The target is killer suppression protein HigA, from Bacteria.

Target sequence: MDIVFESSKFEEECNNQRLLVKNHGADRAKRIRKRLDHLRYYANVLEDMRNLPGRCHELIHDRAGQLALDLDHPYRLIFEPADESIPTKSDGGLDWNQVTAVRIIGVENYHGK

Starting binder sequence: MEEIIKELEELLKEIKNEKDVVKQFKKLIELAKKIKTLEEVQKAVKIEEEMSDVIDNVKIDEEKAKELKKLKRELFKELRKALSQ

Computed backbone of the complex, before any changes:
């Protein structure tokens, strides 16, 4: 699926494995690349991410509208739908079968605020 | 069939001993065309992860890197198709 980055700094890191390792450590950098490869090359729509490891899920409350994929504990890759119109189901929930683009926000410690 | 799971497990064992990563990716792609279950997809994803780890530790030329990227796309396409209706 289509991927864009909110941060050009993080985009640069993700395009340079040595820089990614330098800034995040080897294990986290490896997991970041795996999650991005799955989004880029495996998934046609967000629903496809349910088939792969990483516990792809929506965040709630003050983070509603964002999604997470697990990295090395306690870190997560945070992203959001980037489609021009955010697809919703009849009940108002995000329609994962119609999300075709995502915006990568960054890496977050889930104990952080 | 369990035959596919066994072939995937054998390929996983070969990764550290096989130096031709393109050949390994092509073998995995051929197995992926036979995959039908989520368990098989997830095992194939684990194998791809191991192959990518080997590639990260080896200096390869730009032409081979481009070919491996193309093979990775083909692999993931097959794996996604395996679970589609």
């Amino acid at each position: 699926m289509d991927i864009v980055f909110e941060s050009s700094k993080f985009e640069e890191e993700c395009n340079n494995q040595r820089l990614l390792v330098k800034n995040h450590g080897a294990d986290r950098a490896k997991r970041i690349r795996k999650r991005l490869d799955h989004l880029r090359y495996y998934a046609n729509v967000l629903e496809d991410m349910r088939n792969l490891p990483g516990r792809c899920h929506e965040l709630i409350h003050d983070r509603a509208g964002q999604l997470a994929l697990d990295l090395d504990h306690p870190y997560r890759l945070i992203f959001e739908p980037a489609d021009e119109s955010i697809p919703t189901k009849s009940d108002g929930g995000l329609d994962w079968n119609q999300v075709t683009a995502v915006r990568i926000i960054g890496v977050e410690n889930y104990h952080g605020k | 069939m369990e035959e596919i799971i066994k072939e995937l497990e054998e390929l996983l064992k070969e990764i550290k001993n096989e130096k031709d990563v393109v050949k390994q990716f092509k073998k995995l792609i051929e197995l992926a065309k036979k995959i039908k279950t989520l368990e098989e997809v997830q095992k194939a994803v684990k194998i791809e992860e191991e192959m990518s780890d080997v590639i990260d530790n080896v200096k390869i030329d730009e032409e081979k890197a481009k070919e491996l990227k193309k093979l990775k796309r083909e692999l993931f396409k097959e794996l996604r198709k395996a679970l589609s209706q």

Every structure and every binding effect described here is computed, not measured, and any of them could be wrong.

Problem: The starting design is the current lead. Leu83 sits in helix 4 of the binder. So if I introduce L83S, does predicted binding go down?

Solution: No, it is predicted to hold about steady. Leu83 packs against the target's Asn51. Ser83 gives up that packing but hydrogen-bonds to the target's Tyr42, and the binder's Arg80 now hydrogen-bonds to the backbone of target Tyr41. A small polar side chain replaces a larger nonpolar one, so perhaps the new polar contacts make up for the lost packing. The starting design stays the current lead.

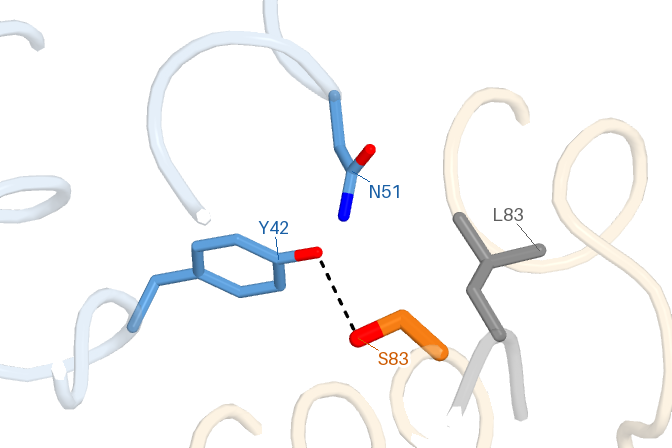
L83S in close-up, with the old side chain in gray, the new one in orange, and the target's Tyr42 and Asn51 in blue. Throughout, dashed lines are the polar contacts of just the one model drawn; the text goes by what most predictions agree on, which may be fewer bonds.

Problem: Binder residues 57 and 58 are neighbors in the loop between helices 3 and 4, and neither has a steady contact with the target. Does the N57W + V58I variant bind the target more tightly than the current lead does, as far as the model can tell?

Solution: Yes, more tightly, by prediction. Trp57 now packs on the target's Gln17 and Arg33, and Ile58 on its Gln17 and Arg18. Nearby, the binder's Lys72 packs on target Asp37 but comes close to Arg33, which has the same charge, and the binder's Leu79 loses its packing on Tyr42. The likely reason for the gain is that two larger, mostly nonpolar side chains cover target surface that the loop used to leave bare. The mutations arrive together, so neither can claim the credit. This variant becomes the current lead.

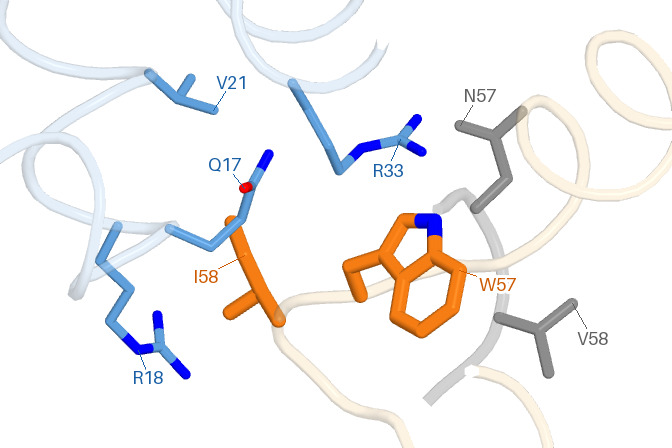
N57W + V58I in close-up, the old binder laid onto the new pose, with target residues Gln17, Arg18, Val21 and Arg33.

Problem: Phe25 is in helix 2 of the binder. What consequence does F25Y have for the predicted binding of the binder to the target?

Solution: Binding is predicted to become stronger. The contacts don't show why. Neither Phe25 nor Tyr25 has a steady contact with the target, and the only recorded change at the interface is a loss: the binder's Asp53 no longer forms a salt bridge with target Arg33. The mutation is carried forward all the same, and the design with F25Y is the current lead.

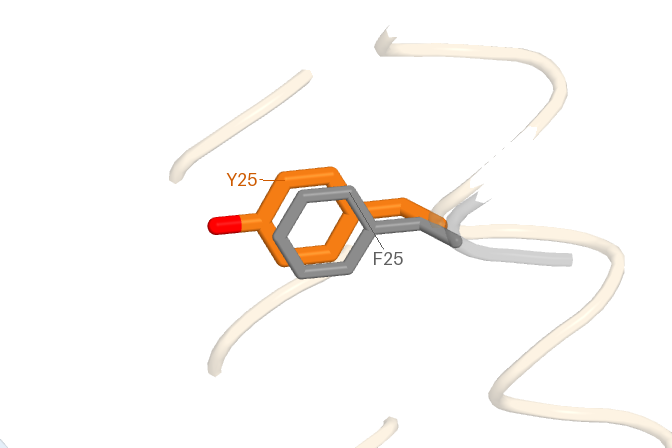
F25Y in close-up, with no target residue near enough to be drawn.

Problem: Arg80 lies in helix 4 of the binder. So if I introduce R80K, which keeps the positive charge, does predicted binding go down?

Solution: Yes, it is predicted to drop. Arg80 packs on the target's Tyr42 and Asn44, while Lys80 keeps only Tyr42. Elsewhere, the binder's Lys46 picks up packing on target Pro53, but Ile58 loses its packing on Gln17 and Arg18. Since the charge is unchanged, the smaller reach of lysine's contacts may be what costs the design. The current lead stays as it was.

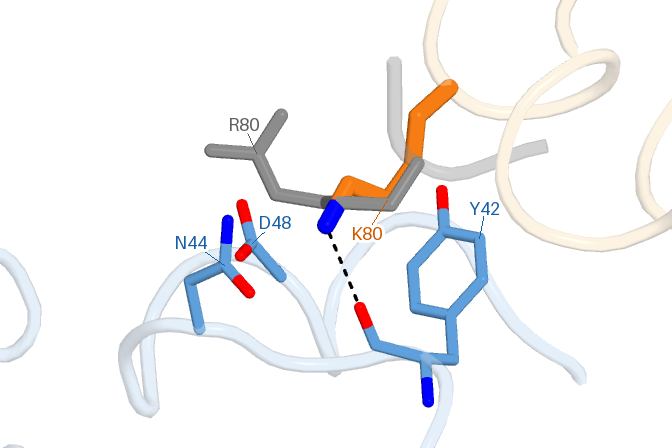
R80K in close-up, with target residues Tyr42, Asn44 and Asp48.

Problem: Phe76 is another helix 4 residue of the binder. Does the F76R variant bind the target more tightly than the current lead does, by prediction?

Solution: No, far less tightly, according to the model. Phe76 packs on the target's His38, Tyr41 and Tyr42. With Arg76 the model can't settle on a trustworthy arrangement of the two proteins, so there are no new contacts to read. A plausible cause is the swap of a nonpolar aromatic ring for a charged side chain in a spot surrounded largely by rings. The current lead is kept.

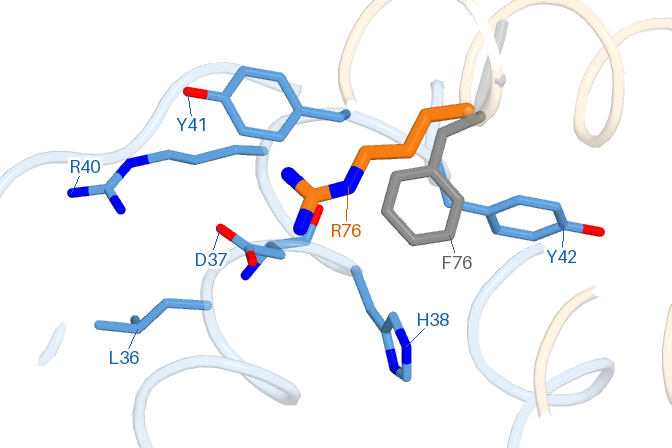
F76R in close-up, the variant laid onto the earlier design's pose, with target residues Leu36, Asp37, His38, Arg40, Tyr41 and Tyr42.

Problem: Val45 is in helix 3 of the binder and Arg73 in helix 4. What consequence does V45I + R73L have for the predicted binding of the binder to the target?

Solution: Binding is predicted to become weaker. Both positions keep their packing: Ile45 stays on the target's Leu52 and adds Pro53, and Leu73 stays on Tyr41 as Arg73 did. What disappears is a hydrogen bond from the binder's Gln42 to the backbone of target Asn51. That loss may contribute, as may the loss of arginine's charge, but the pair can't be separated here. The current lead doesn't change.

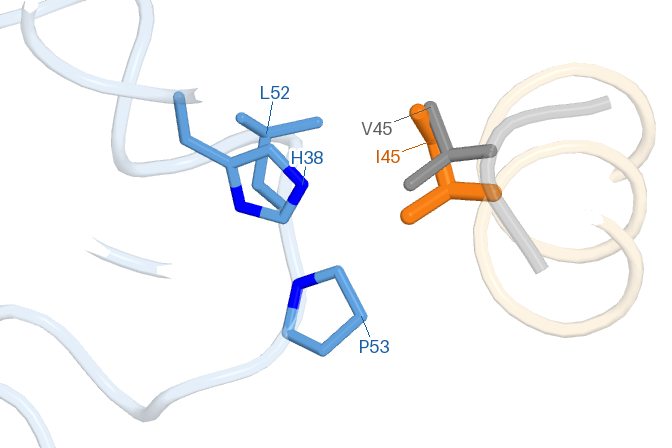
V45I, from the V45I + R73L variant, in close-up with target residues His38, Leu52 and Pro53.

Problem: Ser52, in helix 3 of the binder, only grazes the target's Arg33. So if I introduce S52F, does predicted binding go down?

Solution: No, it is predicted to go up. Phe52 packs on the target's Lys30, Arg33 and Lys34. Around it, the backbone of the binder's Asp53 gains a hydrogen bond to Lys30, Phe76 adds packing on Asp37, and Lys72 is no longer crowded against the like-charged Arg33. The simplest inference is size: a large aromatic ring covers target surface that a small serine can't. The S52F design becomes the current lead.

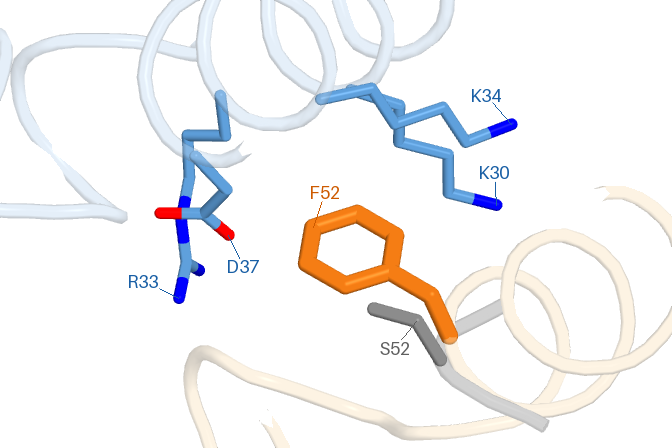
S52F in close-up, with target residues Lys30, Arg33, Lys34 and Asp37.

Problem: Leu38 is in helix 3 of the binder, and Phe76 in helix 4. Does the L38M + F76Y variant bind the target more tightly than the current lead does, by prediction?

Solution: No, it is predicted to bind far less tightly. Met38 still packs on the target's Asn51, just as Leu38 did. Tyr76 keeps His38, Tyr41 and Tyr42 but loses Asp37. The binder also loses Gln42's hydrogen bond to the backbone of Asn51 and Ile58's packing on Gln17. Tyrosine's added polar group may sit badly in this packed spot, though this trial alone can't divide the blame. The current lead remains.

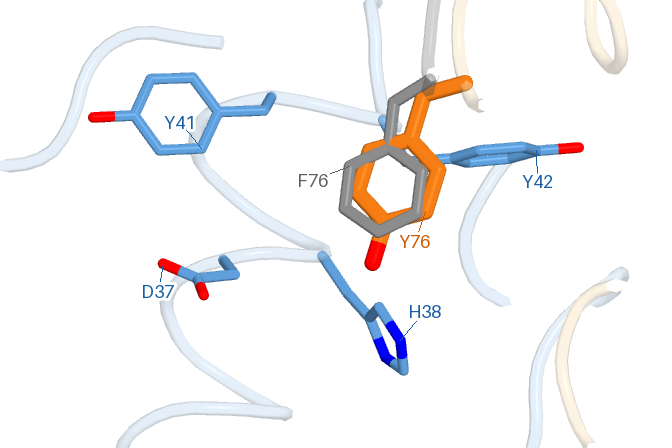
F76Y, from the L38M + F76Y variant, in close-up with target residues Asp37, His38, Tyr41 and Tyr42.

Problem: Now position 76 changes by itself. What consequence does F76Y have for the predicted binding of the binder to the target?

Solution: Binding is predicted to become far weaker. Tyr76 still packs on the target's Tyr41 and Tyr42 but loses Asp37 and His38, while the binder's Trp57 loses Arg33 and Ile58 loses Gln17. So F76Y is predicted to do great harm without any help from L38M, whose own effect stays unknown. Because the ring is kept, the added hydroxyl is the likely problem. The current lead stands.

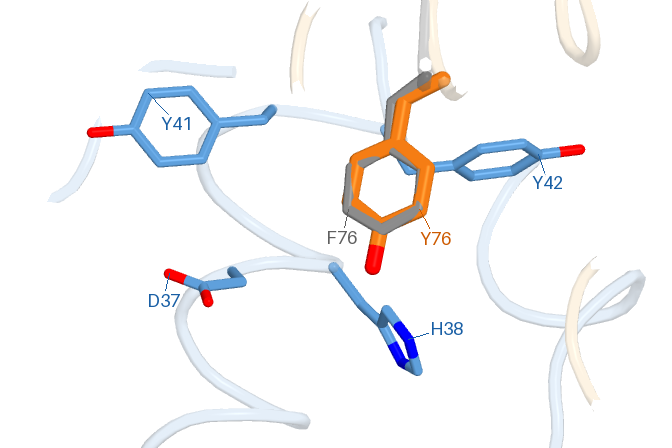
F76Y alone in close-up, with target residues Asp37, His38, Tyr41 and Tyr42.

Problem: Lys72, in helix 4 of the binder, packs on the target's Asp37 and forms a salt bridge with it. So if I introduce K72R, does predicted binding go down?

Solution: No, it is predicted to go up. Arg72 keeps both the packing and the salt bridge, though it sits close to the like-charged Arg33 of the target. Elsewhere, the binder's Glu49 gains a salt bridge with target Arg35, while Phe76 loses its packing on Asp37 and Arg80 its hydrogen bond to the backbone of Tyr42. With gains and losses mixed, the contacts don't clearly explain the improvement. The K72R design becomes the current lead.

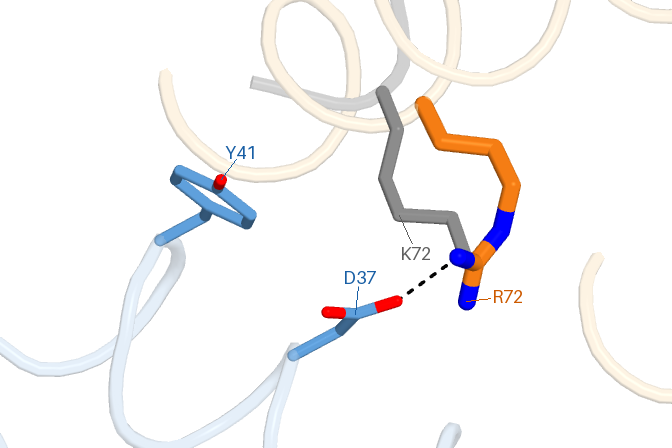
K72R in close-up, with target residues Asp37 and Tyr41.

Problem: Phe76 packs on the target's His38, Tyr41 and Tyr42. Does the F76M variant bind the target more tightly than the current lead does, by prediction?

Solution: No, about as tightly, the model suggests. Met76 keeps all three of those neighbors and adds Asp37, while the binder's Arg72 loses its own packing on Asp37. Methionine has no ring, but it is long and nonpolar, which may be enough to fill the same space. A tie doesn't displace the current lead, so Phe76 stays.

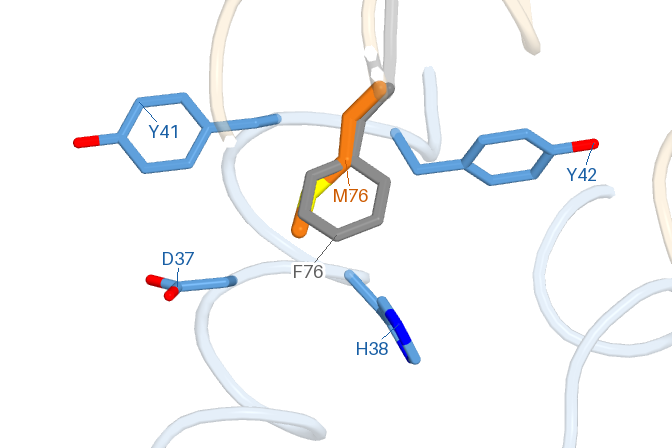
F76M in close-up, with target residues Asp37, His38, Tyr41 and Tyr42.

Problem: Leu38 sits in helix 3 of the binder and Ile58 in the loop after it. What consequence does L38I + I58L have for the predicted binding of the binder to the target?

Solution: Almost none; binding is predicted to stay about the same. Ile38 hardly reaches the target's Asn51, which Leu38 packs on. Leu58 keeps Arg18 and Val21 and adds Gln17, and the binder's Glu49 gains packing on Pro53. All these side chains are nonpolar and alike in size, which fits a small net effect, though two opposing effects could also cancel. The current lead is unchanged.

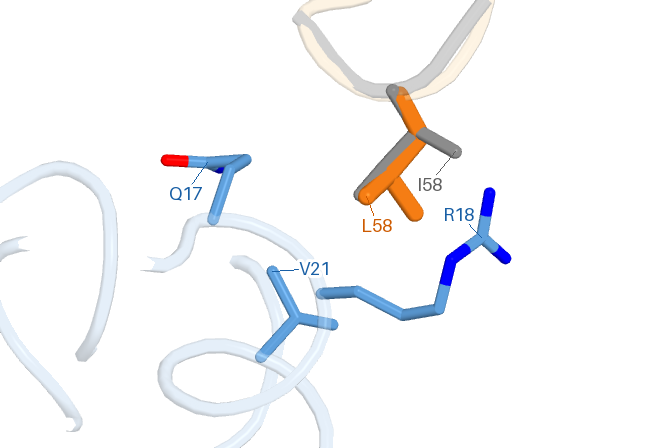
I58L, from the L38I + I58L variant, in close-up with target residues Gln17, Arg18 and Val21.

Problem: Arg80, in helix 4 of the binder, packs on the target's Tyr42. So if I introduce R80E, does predicted binding go down?

Solution: Yes, it is predicted to drop sharply. Glu80 packs on Tyr41 instead, and the whole binder shifts on the target. Leu38 and Gln42 lose their contacts with Asn51, Val45 trades Leu52 for Tyr42, and Glu48 comes close to the like-charged Asp37. Glu49 does gain a hydrogen bond to His38. Reversing the charge at position 80 is the probable trigger. The current lead stays.

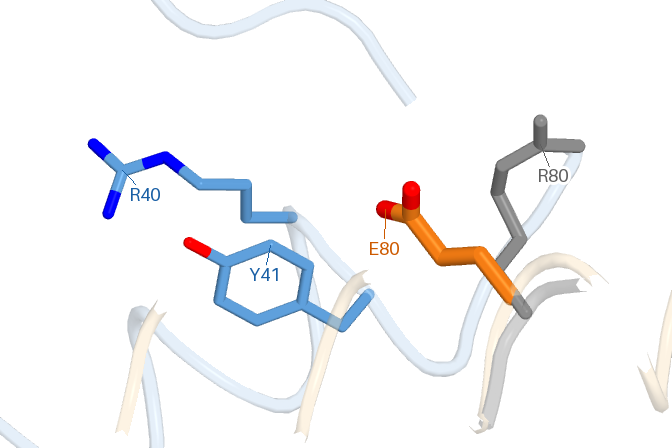
R80E in close-up, the old binder laid onto the new pose, with target residues Arg40 and Tyr41.

Problem: Val45 and Phe52 both belong to helix 3 of the binder. Does the V45Q + F52M variant bind the target more tightly than the current lead does, by prediction?

Solution: No, far less tightly, the model predicts. The binder shifts again. Gln45 leaves the target's Leu52 and Pro53 for Tyr42, and Met52 holds Arg33 and gains Gln17 but gives up Lys30 and Lys34. Asp53 gains a salt bridge with Arg33, yet Leu38 and Gln42 lose Asn51, and Glu49 no longer packs on Lys34. Putting a polar side chain where a nonpolar one packed may be part of the trouble, but the two mutations can't be told apart. The current lead holds.

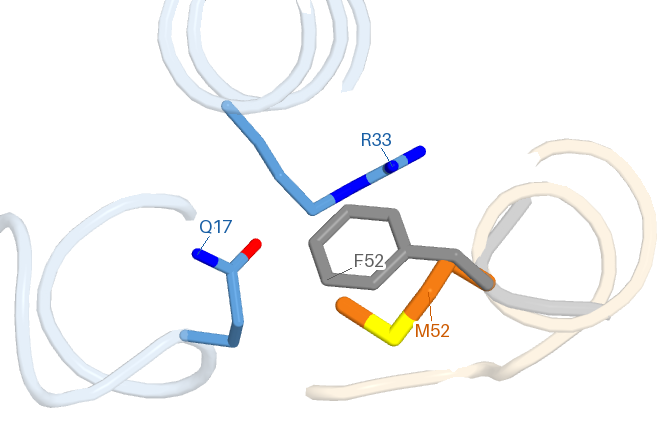
F52M, from the V45Q + F52M variant, in close-up, the old binder laid onto the new pose, with target residues Gln17 and Arg33.

Problem: Trp57 is in the binder's loop, packing on the target's Gln17 and Arg33, and Arg73 is in helix 4, packing on Tyr41. What consequence does W57D + R73L have for the predicted binding of the binder to the target?

Solution: Binding is predicted to become far weaker. Asp57 forms a salt bridge with Lys30, and its neighbor Asp56 gains one with Arg33 and a hydrogen bond to Gln17. Leu73 still packs on Tyr41. Against that, the binder loses Trp57's packing, Gln42's hydrogen bond to the backbone of Asn51, and Ile58's packing on Arg18. The new charge pairs apparently don't repay the loss of a large aromatic side chain, though R73L may share the blame. The current lead is kept.

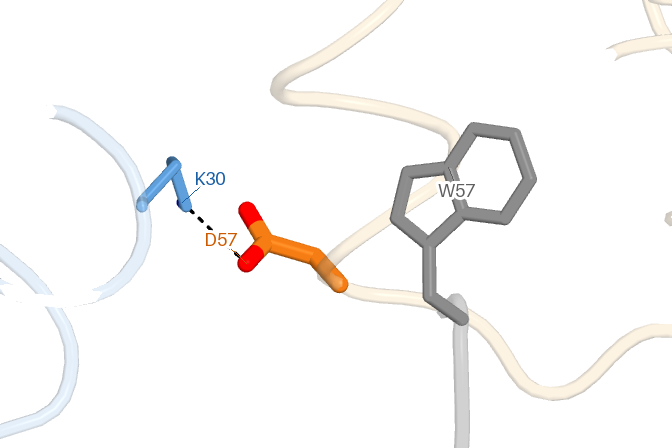
W57D, from the W57D + R73L variant, in close-up, the old binder laid onto the new pose, with target residue Lys30.

Problem: Phe76 of the binder is tested once more, this time against a smaller nonpolar side chain. So if I introduce F76L, does predicted binding go down?

Solution: Yes, it is predicted to fall steeply. Leu76 packs on the target's Asp37, Tyr41 and Tyr42 but loses His38, and the binder shifts. Leu38 and Gln42 lose Asn51, and Val45 loses Leu52. Leucine is as nonpolar as the position seems to need, so its smaller size is the likely fault. The current lead stays as it was.

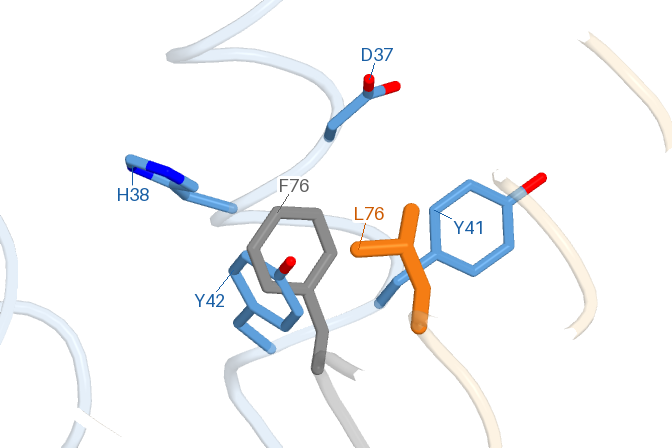
F76L in close-up, with target residues Asp37, His38, Tyr41 and Tyr42.

The best design overall is therefore the one that carries F25Y, S52F, N57W, V58I and K72R, and it is predicted to bind far better than the starting design.

Final binder sequence: MEEIIKELEELLKEIKNEKDVVKQYKKLIELAKKIKTLEEVQKAVKIEEEMFDVIDWIKIDEEKAKELKKLRRELFKELRKALSQ

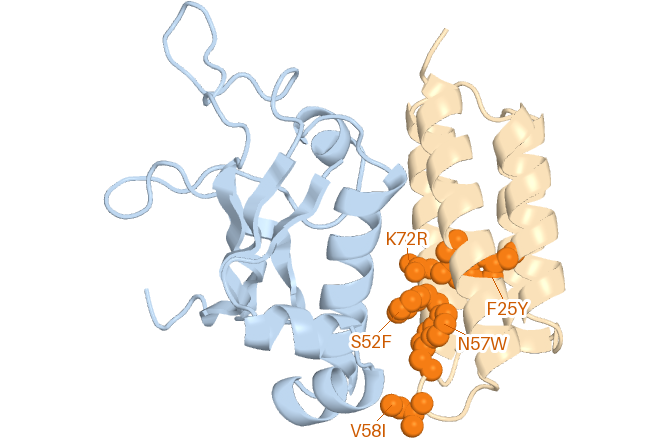
The whole final complex, target in pale blue and binder in pale orange, with the side chains that differ from the starting design shown as orange spheres.

What does this target want from a binder? The predictions favor a large, wholly nonpolar side chain at position 76, against His38, Tyr41 and Tyr42. Phe and Met serve about equally well, while Tyr, Leu and Arg are all predicted to be far worse. Position 80, beside Tyr42, favors Arg: Lys is predicted to be worse and Glu far worse.

Along the target's positively charged stretch of Lys30, Arg33 and Lys34, the predictions favor broad aromatic cover, with Phe at 52 and Trp at 57. Trp57 came in together with Ile58, so their shares are unknown. Position 72 favors a positive charge facing Asp37, with Arg predicted to be better than Lys.

Other lessons are looser. Position 45 probably wants a nonpolar side chain against Leu52 and Pro53, but Gln was tried there only alongside F52M. Keeping Arg73 looks prudent, since both variants with R73L are predicted to be weaker, though each carried a second mutation. Position 83 tolerates Ser, and positions 38 and 58 tolerate a joint swap among similar nonpolar side chains. Tyr25 is predicted to help for reasons the contacts don't reveal.

What to avoid, by these predictions, is a polar or undersized side chain at 76, a negative charge at 80, and trading the loop's aromatic cover for charge pairs alone.